# Editing a minibinder against a Bacillota Imm-5-like protein

The binder covers a broad, mostly helical surface of an Imm-5-like domain-containing protein from Bacillota. This surface takes in the target's N-terminal stretch and several later helices, and mixes aromatic side chains with histidines and arginines. The 77-residue minibinder meets it mainly through a long opening loop and its first two helices.

Target sequence: MDPRIYSWNTHEQQHRPSLPSPCKIKIQDDVALRLELEQVLEKLPHRSLAIWALEQASSFLIHLDSHLAEDPRIQQAIIVFEQRIARTCSAYEMRQAGFLANQLAKESVSERSKYAARTFAQAIAAGHMRGHAIVSADYSIKTINLIAPQKLEPVVTQRLKQIETAKKRRILTNV

Starting binder: DDFDDDGGFSMKDVEKFISFELEFGDDSISLKQLLLLKSFLKDFYSKYLPSNPSKEDKKRYKKILKKIEKRIKKFFK

Backbone model:
């Protein structure tokens, strides 16, 4: 067989993951809304899913520690992500952007900043493998848990926003 | 479509793809993702390499398979 026609995307399409995907991260969540989100995300093509993930994650950059808030690695990772979406960078460059973004989490002092940075880094990595999108979404819930401990209302609000924006993106890709 | 342009050309490329996911994912990688990476590795090795793979390709396969299986075991302890 010609290996040039076999790729991760081909394999993933042939072996579509079963749902639900258990959340490994310990978060205070709305389980029904997470399941609904996962069902909507599974219907997005990979490119659209990655765009959704970064849009979702971008609102969490305000939670970074002050020494990271204007870090040039944020824009560097976003530029490579955009090149990936436009098919103008290699998989190697995309992997390096994922590691670059993850350094923000490693350099975070506060737990809030660490999980906000992980939200961003997982969204960047969704340009490499689609499975990072739900992980980014889960890290956003962890960030909310740290900002508003034991309050479910902001979690529900975030999950509903995630679902709404994913549904909107699905409509935009259904042409 | 060809969003993942280096994911299956050689055993080395497959190893690089999987190694990134294992390292980047760290504690966040799900069992579902690990099982999908394992099936990707096995399918590539069995279907897209010659029936008698090179010594180097056999070594890469065994090495990365062990890494994936070690991570899977953590879910059952």
């Amino acid at each position: 067989m010609d290996p040039r026609i076999y790729s991760w995307n081909t394999h993933e399409q042939q072996h579509r993951p079963s749902l639900p995907s258990p959340c490994k991260i310990k978060i205070q969540d709305d389980v029904a809304l997470r399941l609904e989100l996962e069902q909507v995300l599974e219907k997005l093509p990979h490119r659209s899913l990655a765009i959704w993930a970064l849009e979702q994650a971008s609102s969490f950059l305000i939670h970074l520690d002050s020494h990271l808030a204007e870090d040039p690695r944020i824009q560097q990772a976003i530029i490579v992500f955009e090149q990936r979406i436009a098919r103008t960078c290699s998989a190697y460059e995309m992997r390096q952007a994922g590691f670059l973004a993850n350094q923000l989490a490693k350099e975070s002092v506060s737990e809030r900043s660490k999980y906000a940075a992980r939200t961003f880094a997982q969204a960047i990595a969704a340009g490499h493998m689609r499975g990072h999108a739900i992980v980014s979404a889960d890290y956003s819930i962890k960030t909310i848990n740290l900002i508003a401990p034991q309050k479910l209302e902001p979690v529900v609000t975030q999950r509903l926003k995630q679902i709404e924006t994913a549904k909107k993106r699905r409509i935009l890709t259904n042409v | 479509d060809d969003f993942d342009d280096d994911g299956g050309f050689s055993m080395k490329d497959v190893e690089k793809f999987i190694s990134f996911e294992l390292e980047f994912g760290d504690d966040s990688i799900s069992l579902k993702q690990l099982l999908l990476l394992k099936s990707f590795l096995k399918d590539f090795y069995s279907k897209y390499l010659p029936s008698n793979p090179s010594k180097e390709d056999k070594k890469r396969y065994k090495k990365i398979l062990k890494k994936i299986e070690k991570r899977i075991k953590k879910f059952f302890k």

All structures and binding outcomes here are computed, not measured. Each step edits the binder and compares the result with the reference, the best design up to that point.

## Step 1: G25Y

Binder G25, in helix 1, has no steady contact with the target. G25Y is expected to lower affinity, so the starting design remains the reference. The variant has no reliable modelled pose, which leaves the cause open. In this sequence context, adding a ring does not help.

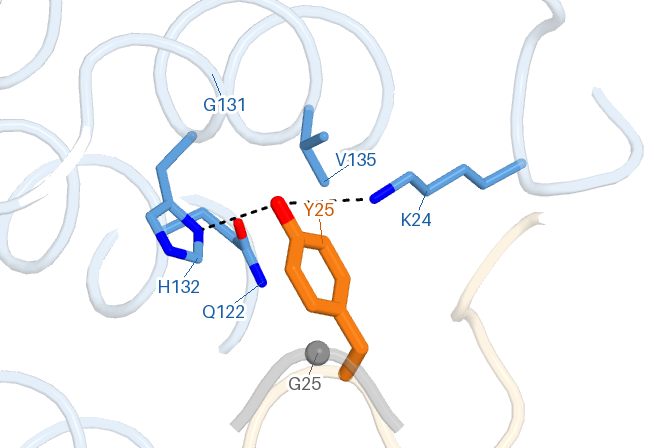
G25Y near target Q122, H132 and V135, with the old side chain in gray, the new one in orange and target residues in blue. Here and below, any dashes link polar atoms that lie close in one sampled model; the text counts only contacts that most of the models share.

## Step 2: F20Y, F24Y and Q33L

In helix 1, binder F20 rests on target R95, F99 and H128, and binder F24 on target G98, N102, A121, Q122, A125 and H132. Binder Q33, in helix 2, touches target M129 and hydrogen-bonds to the backbone of G131.

Under these edits, predicted affinity moves downward, and the reference stays. The variant cannot be placed with confidence. Burying new hydroxyls or removing a polar amide could each be costly, but the effects cannot be separated.

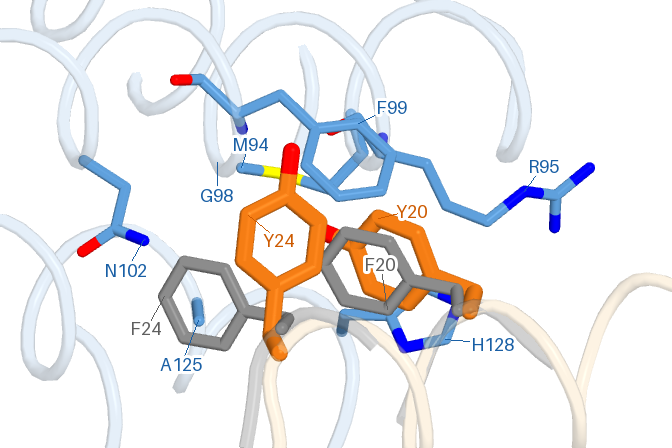
F20Y and F24Y, laid onto the earlier design's pose, near target R95, F99, N102 and H128.

## Step 3: F20Y and E21Y

Binder F20 lies against target R95, F99 and H128. Its neighbor E21 hydrogen-bonds to target H128 and H132 and touches M129.

Given this pair, the model would expect greatly diminished binding, and both edits are dropped. No dependable pose emerges. F20Y is shared with the previous step, which makes it a suspect, but losing a carboxylate that bonds to histidines could matter as much.

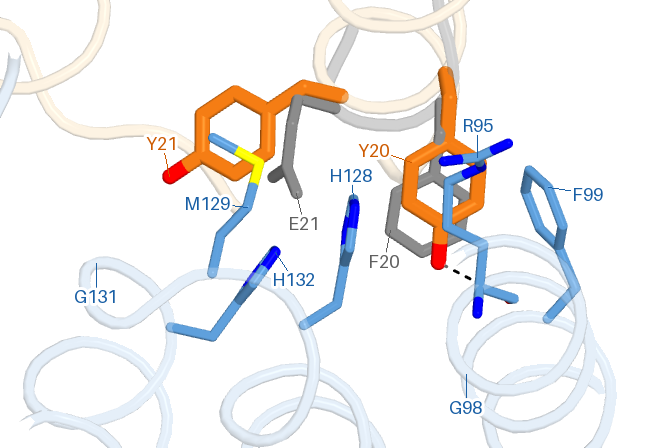
F20Y and E21Y near target F99, H128, M129 and H132.

## Step 4: G8F and Q33E

Binder G8, in the opening loop, only grazes target P3, Y6 and S7. Binder Q33 contacts target M129 and the backbone of G131.

In terms of predicted binding, these edits make the binder superior to the reference, and the variant takes its place. Binder F8 packs on target R95. Binder E33 stays against target M129 and G131 and forms a salt bridge with R16, despite the like charge of target E12 nearby. Either the added ring or the charge pair could account for the gain.

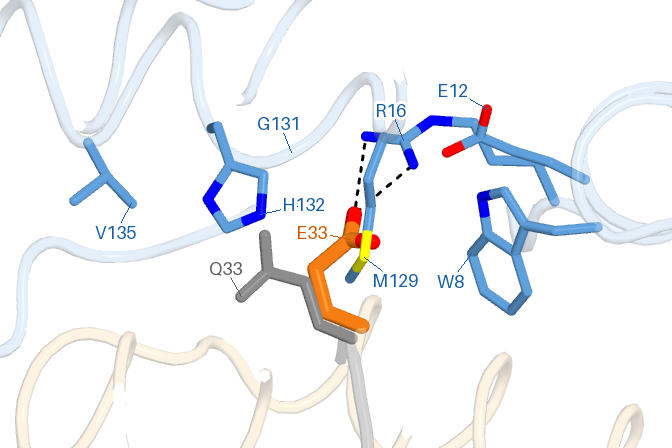
Q33E near target E12, R16, M129 and G131.

## Step 5: K32W and L35W

In helix 2, binder K32 forms a salt bridge with target E42, hydrogen-bonds to the backbone of L19 and packs along R16, P17 and L19. Binder L35 just brushes target L19.

Judged against the target, this variant shows a predicted loss in affinity and is set aside. Binder W32 spreads over target P17 and L19 through P22, while W35 finds no steady partner. The salt bridges from binder positions 32 and 33 both disappear, and the extra packing probably fails to repay them.

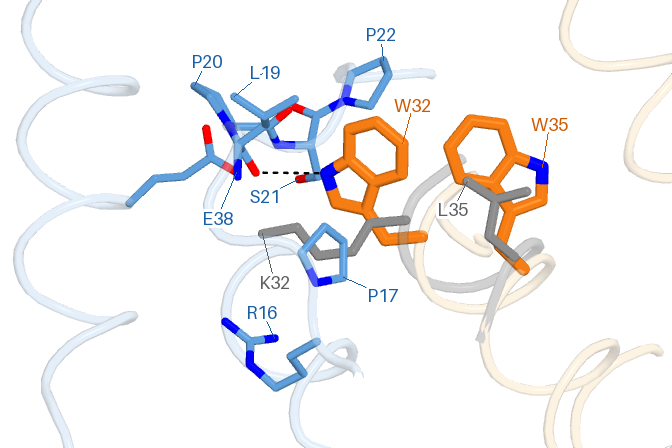
K32W and L35W beside target P17, L19, S21 and P22.

## Step 6: E21D

Binder E21 now touches target M129 and hydrogen-bonds to H132. E21D weakens modelled binding, so glutamate stays.

Binder D21 bonds to both target H128 and H132 and keeps M129, so the local contacts do not explain the loss. The shorter side chain may shift the pose, since binder F8 and F17 leave target R95 and binder D1 loses its salt bridge with target R47.

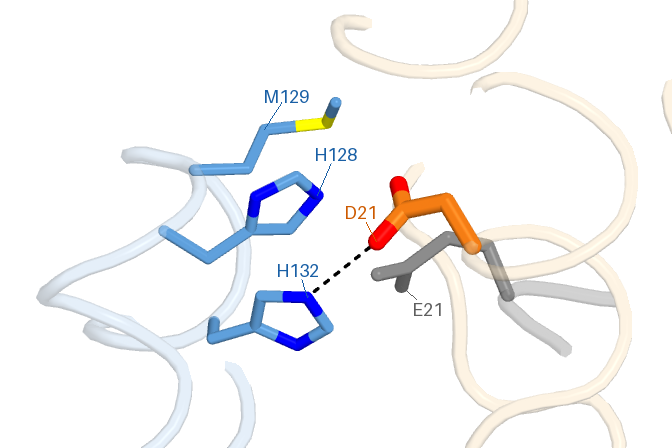
E21D near target H128, M129 and H132.

## Step 7: F8Y and L36F

Binder F8 lies on target R95. Binder L36, in helix 2, nestles among target W8, E12, H15, R16 and P17.

Together, the edits are expected to lower affinity sharply, and neither is kept. The pose becomes uncertain. A rigid ring may not fit the closely surrounded leucine site, although the hydroxyl at binder position 8 could also be responsible.

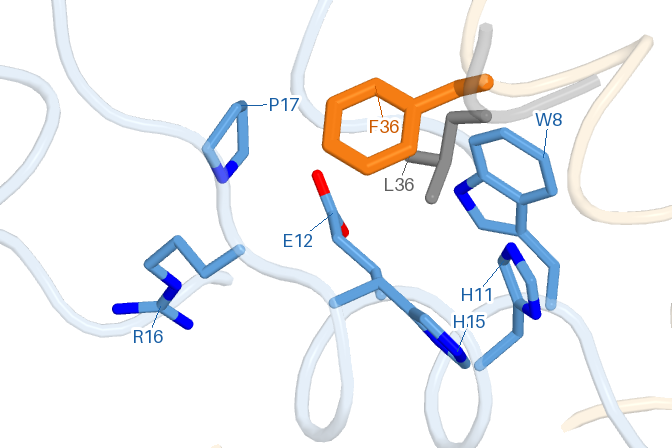
L36F among target W8, E12, H15, R16 and P17.

## Step 8: G7S

Binder G7, in the opening loop, makes only glancing contact with target P3, Y6 and S7. Under G7S, predicted affinity moves upward, and this variant becomes the reference.

The serine has no steady target contact. Elsewhere, binder F8 moves from target R95 to W8, binder F20 regains target R95, and the backbone of binder F3 bonds to target N9. Serine is less flexible than glycine, so it may help indirectly by settling the loop.

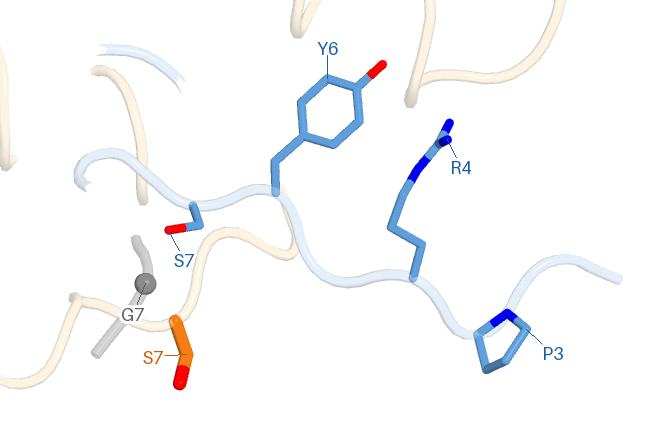
G7S near target P3, R4, Y6 and S7.

## Step 9: F24M, G25Y and K32R

Binder F24 sits against target G98, N102, A121, Q122, A125 and H132, while binder G25 scarcely reaches target Q122. Binder K32 packs on target R16, P17 and L19 and pairs with E38 and E42.

Given these edits, the model would expect improved binding, and all three enter the reference. Binder M24 packs on target G98, F99, N102 and A121. Binder Y25 covers target M129, G131, H132 and V135, and the backbone at both positions bonds to target R118. Binder R32 keeps both salt bridges.

G25Y was unfavorable alone in step 1, so context evidently matters. The flexible methionine may make room for the tyrosine, though K32R and the intervening edits could also contribute.

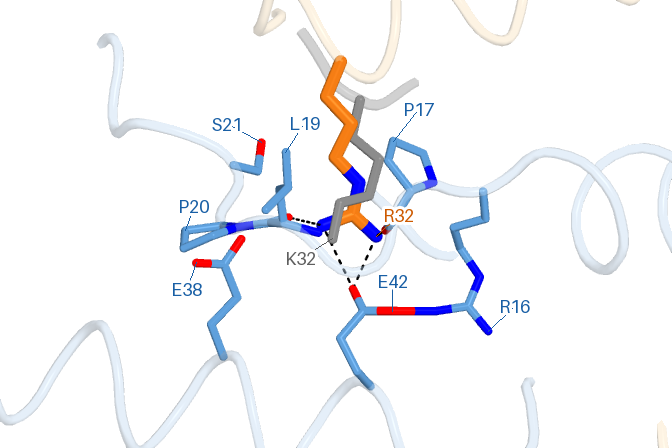
K32R near target R16, P17, L19, E38 and E42.

## Step 10: E23P and F40K

Binder E23, in helix 1, touches target F99 and forms a salt bridge with K106. Binder F40, in helix 2, packs on target Y6, W8 and H11.

The pair presumably makes the binder far inferior to the reference in predicted binding, and is discarded. Binder P23 has no steady contact, and proline tends to disrupt helices. Binder K40 gains a salt bridge with target E12 but gives up a ring in an aromatic cluster. Either change could be costly.

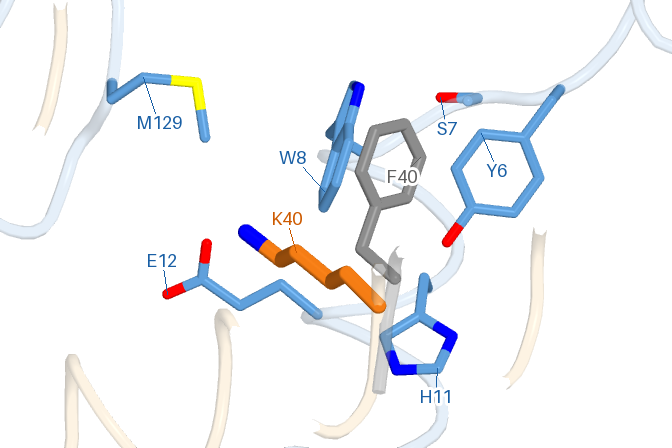
F40K near target Y6, W8, H11 and E12.

## Step 11: D6N

Binder D6, in the opening loop, touches target A91 and forms a salt bridge with R95. Variant D6N shows essentially no change in predicted affinity, so the reference stands.

The asparagine keeps target A91 and loses the salt bridge. That charge pair therefore seems to add little, as is common where water competes for charged groups.

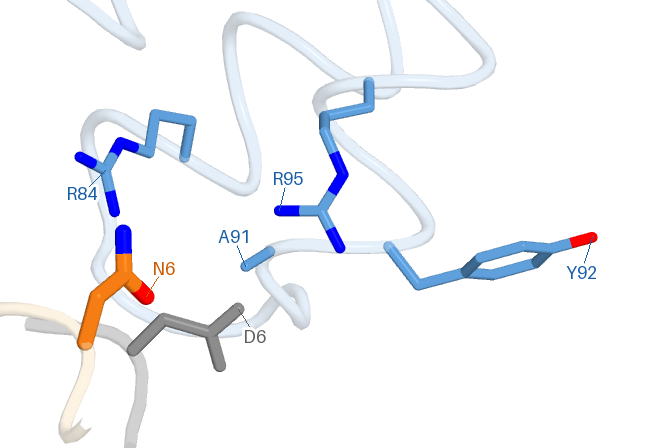
D6N near target R84, A91 and R95.

## Step 12: D4Y

Binder D4, in the same loop, hydrogen-bonds to target R84 through its backbone. D4Y leaves modelled binding about unchanged and is not adopted.

The tyrosine only skims target R84 and A91. A large side chain probably offers little when it finds no surface to settle on.

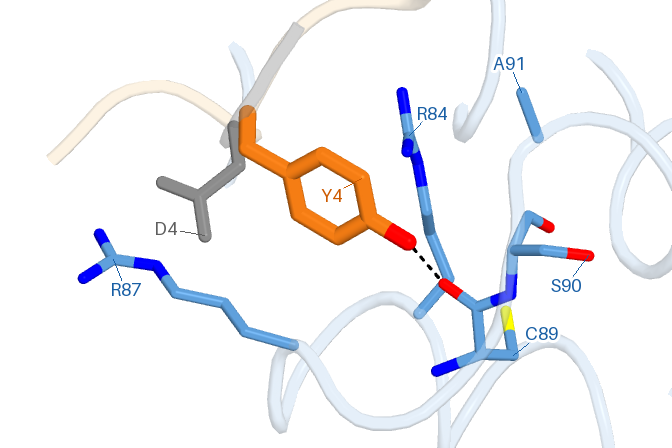
D4Y near target R84, R87 and A91.

## Step 13: F3L, S28D and Y48F

Binder F3, in the opening loop, sits among target H46, R47, A50, R84, I85 and G127. Binder S28, between helices 1 and 2, touches target I25 and Y139. Binder Y48, in helix 2, lies on target I5 and Y6.

These edits are expected to lower affinity greatly, and the reference is retained. Binder L3 keeps most of its neighbors but loses target A50. Binder D28 adds a hydrogen bond to target Y139, and binder F48 touches target M1 and Y6. These modest changes do not readily explain so large a drop. An underfilled pocket at position 3 or a poorly accommodated charge at 28 are both possible.

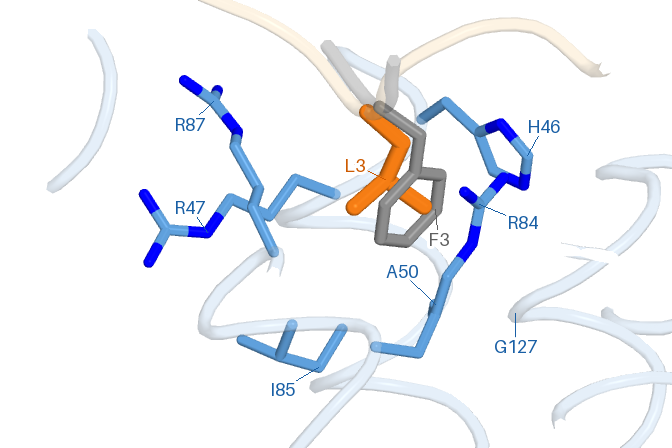
F3L among target H46, R47, A50, R84 and I85.

## Step 14: F9L and F40Y

Binder F9, in the opening loop, now has no steady partner, whereas binder F40 packs on target Y6, W8 and H11. Under these edits, predicted affinity hardly moves, and the reference stays.

Binder L9 touches target P3. Binder Y40 keeps the old ring's contacts and adds target S7, suggesting that this site accepts either aromatic residue.

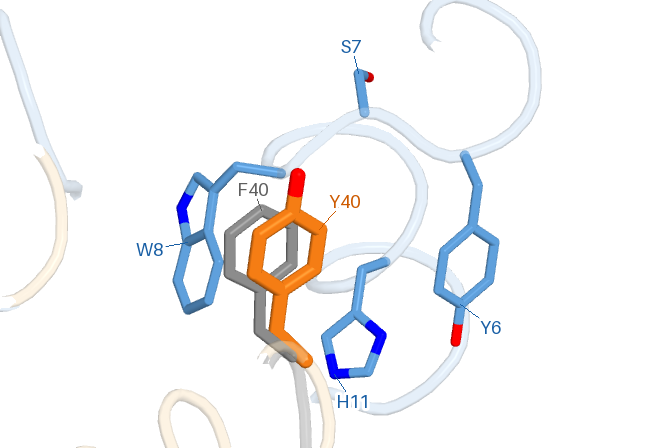
F40Y against target Y6, S7, W8 and H11.

## Step 15: E33D and F75Y

Binder E33 touches target M129 and lies near E12, having lost its salt bridge with target R16 in step 9. Binder F75, in helix 3, rests on target K24.

Given these edits, the model would expect largely unaltered binding, and neither is carried forward. Both new residues keep the same partners, which probably explains the similar result.

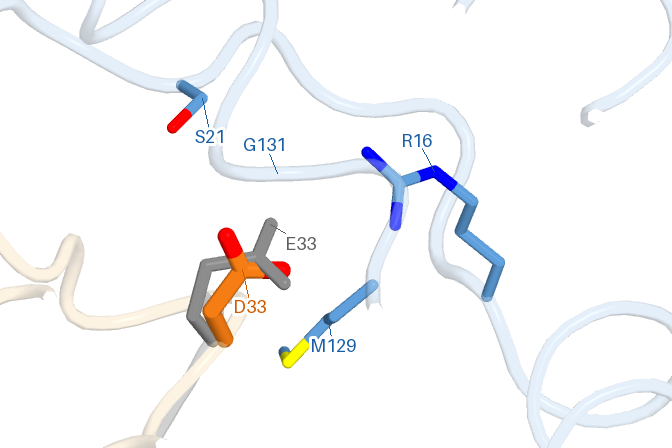
E33D near target R16, M129 and G131.

## Step 16: D6W and F75A

Binder D6 touches target A91 and pairs with R95, and binder F75 lies on target K24. In terms of predicted binding, the edits make the binder superior to the reference, which this variant replaces.

Binder W6 packs on target R84, A91, M94 and H128 and hydrogen-bonds to the backbone of H128. Binder A75 bonds to target K24 through its backbone. Trading a seemingly dispensable salt bridge for a well-seated indole is the likelier source of the gain, though neither edit is tested alone.

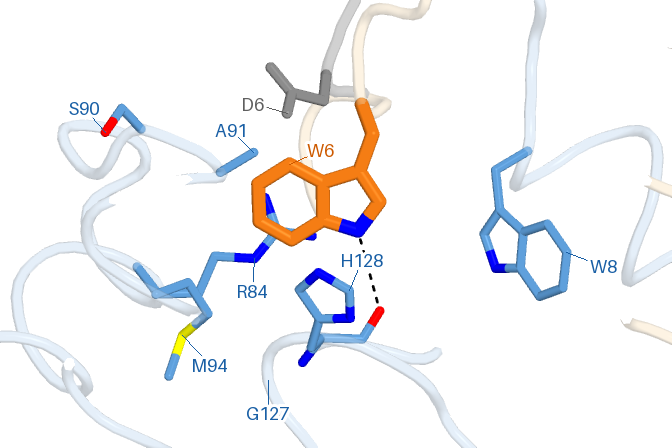
D6W among target R84, A91, M94 and H128.

## Step 17: Y25L and Y48F

Binder Y25 covers target M129, G131, H132 and V135, with hydrogen bonds to R118 and H132. Binder Y48 touches target M1 and Y6.

This variant shows no real change in predicted affinity, so the reference holds. Binder L25 retains only target H132 and V135, and binder F48 packs on target R4, I5 and Y6. Neither tyrosine appears essential, which also makes Y48F a less likely cause of the drop in step 13.

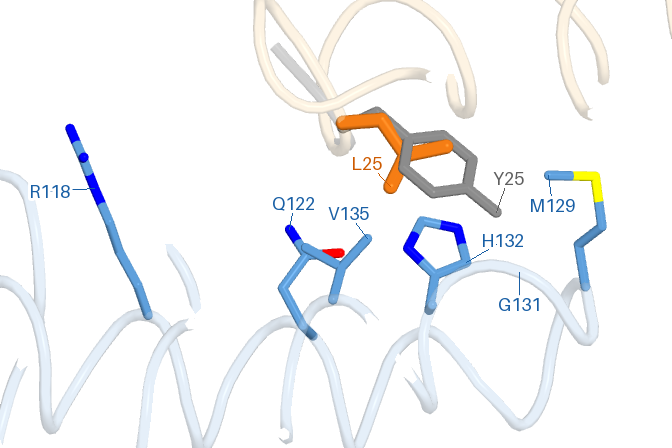
Y25L near target M129, H132 and V135.

## Step 18: F9G, F20M and E23M

Binder F9 now touches target I5. Binder F20 spans target R95, G98, F99, A125 and H128, and binder E23 touches target F99 and pairs with K106.

The combination weakens modelled binding and is dropped. Binder G9 has no steady contact, M20 keeps only target R95 and F99, and M23 keeps target F99 without the salt bridge. Reduced packing, the missing charge and a looser loop could all contribute.

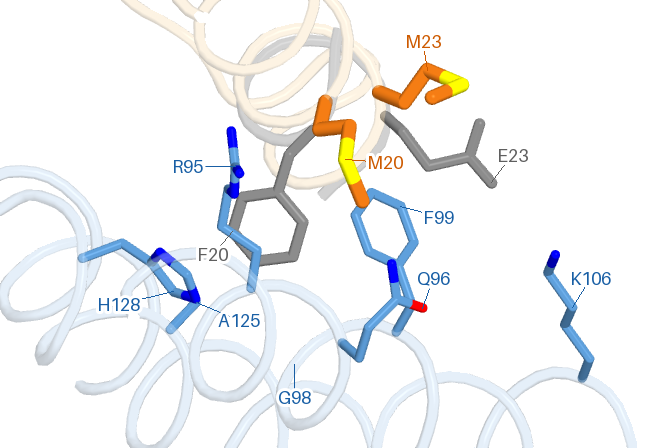
F20M and E23M near target R95, F99, K106 and H128.

## The resulting design

The best design comes from step 16 and carries D6W, G7S, G8F, F24M, G25Y, K32R, Q33E and F75A. It is predicted to bind far better than the start, with a confidently modelled interface.

Final binder: DDFDDWSFFSMKDVEKFISFELEMYDDSISLRELLLLKSFLKDFYSKYLPSNPSKEDKKRYKKILKKIEKRIKKAFK

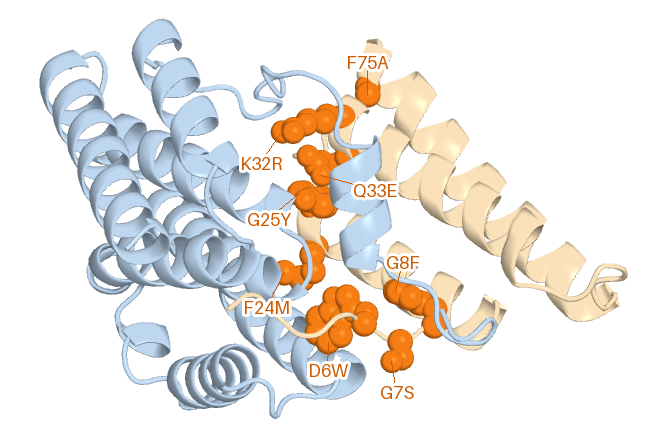
The final complex, with the target in pale blue, the binder in pale orange and the side chains that differ from the start as orange spheres.

## What this target wants from a binder

In the opening loop, the predictions favor aromatic anchors: binder F3 by target H46, A50 and I85, binder W6 by target A91, M94 and H128, and binder F8 on target W8. Serine is preferred to glycine at binder position 7.

In helix 1, they favor binder F20 against target R95 and F99, with glutamates at 21 and 23 reaching the target's histidines and K106. Methionine at 24 works alongside tyrosine or leucine at 25, which covers target H132 and V135.

In helix 2, they favor a positive side chain at binder position 32 facing target E42, an acidic one at 33, leucine at 36, and phenylalanine or tyrosine at 40 against target Y6, W8 and H11.

The predictions disfavor shortening binder E21 and adding tyrosine at 25 to the otherwise unedited start. Designs that replace F3 or F20, enlarge L36, or put proline at 23, tryptophan at 32 or lysine at 40 also fare worse. Those changes all come in combinations, so each is a caution rather than a firm rule.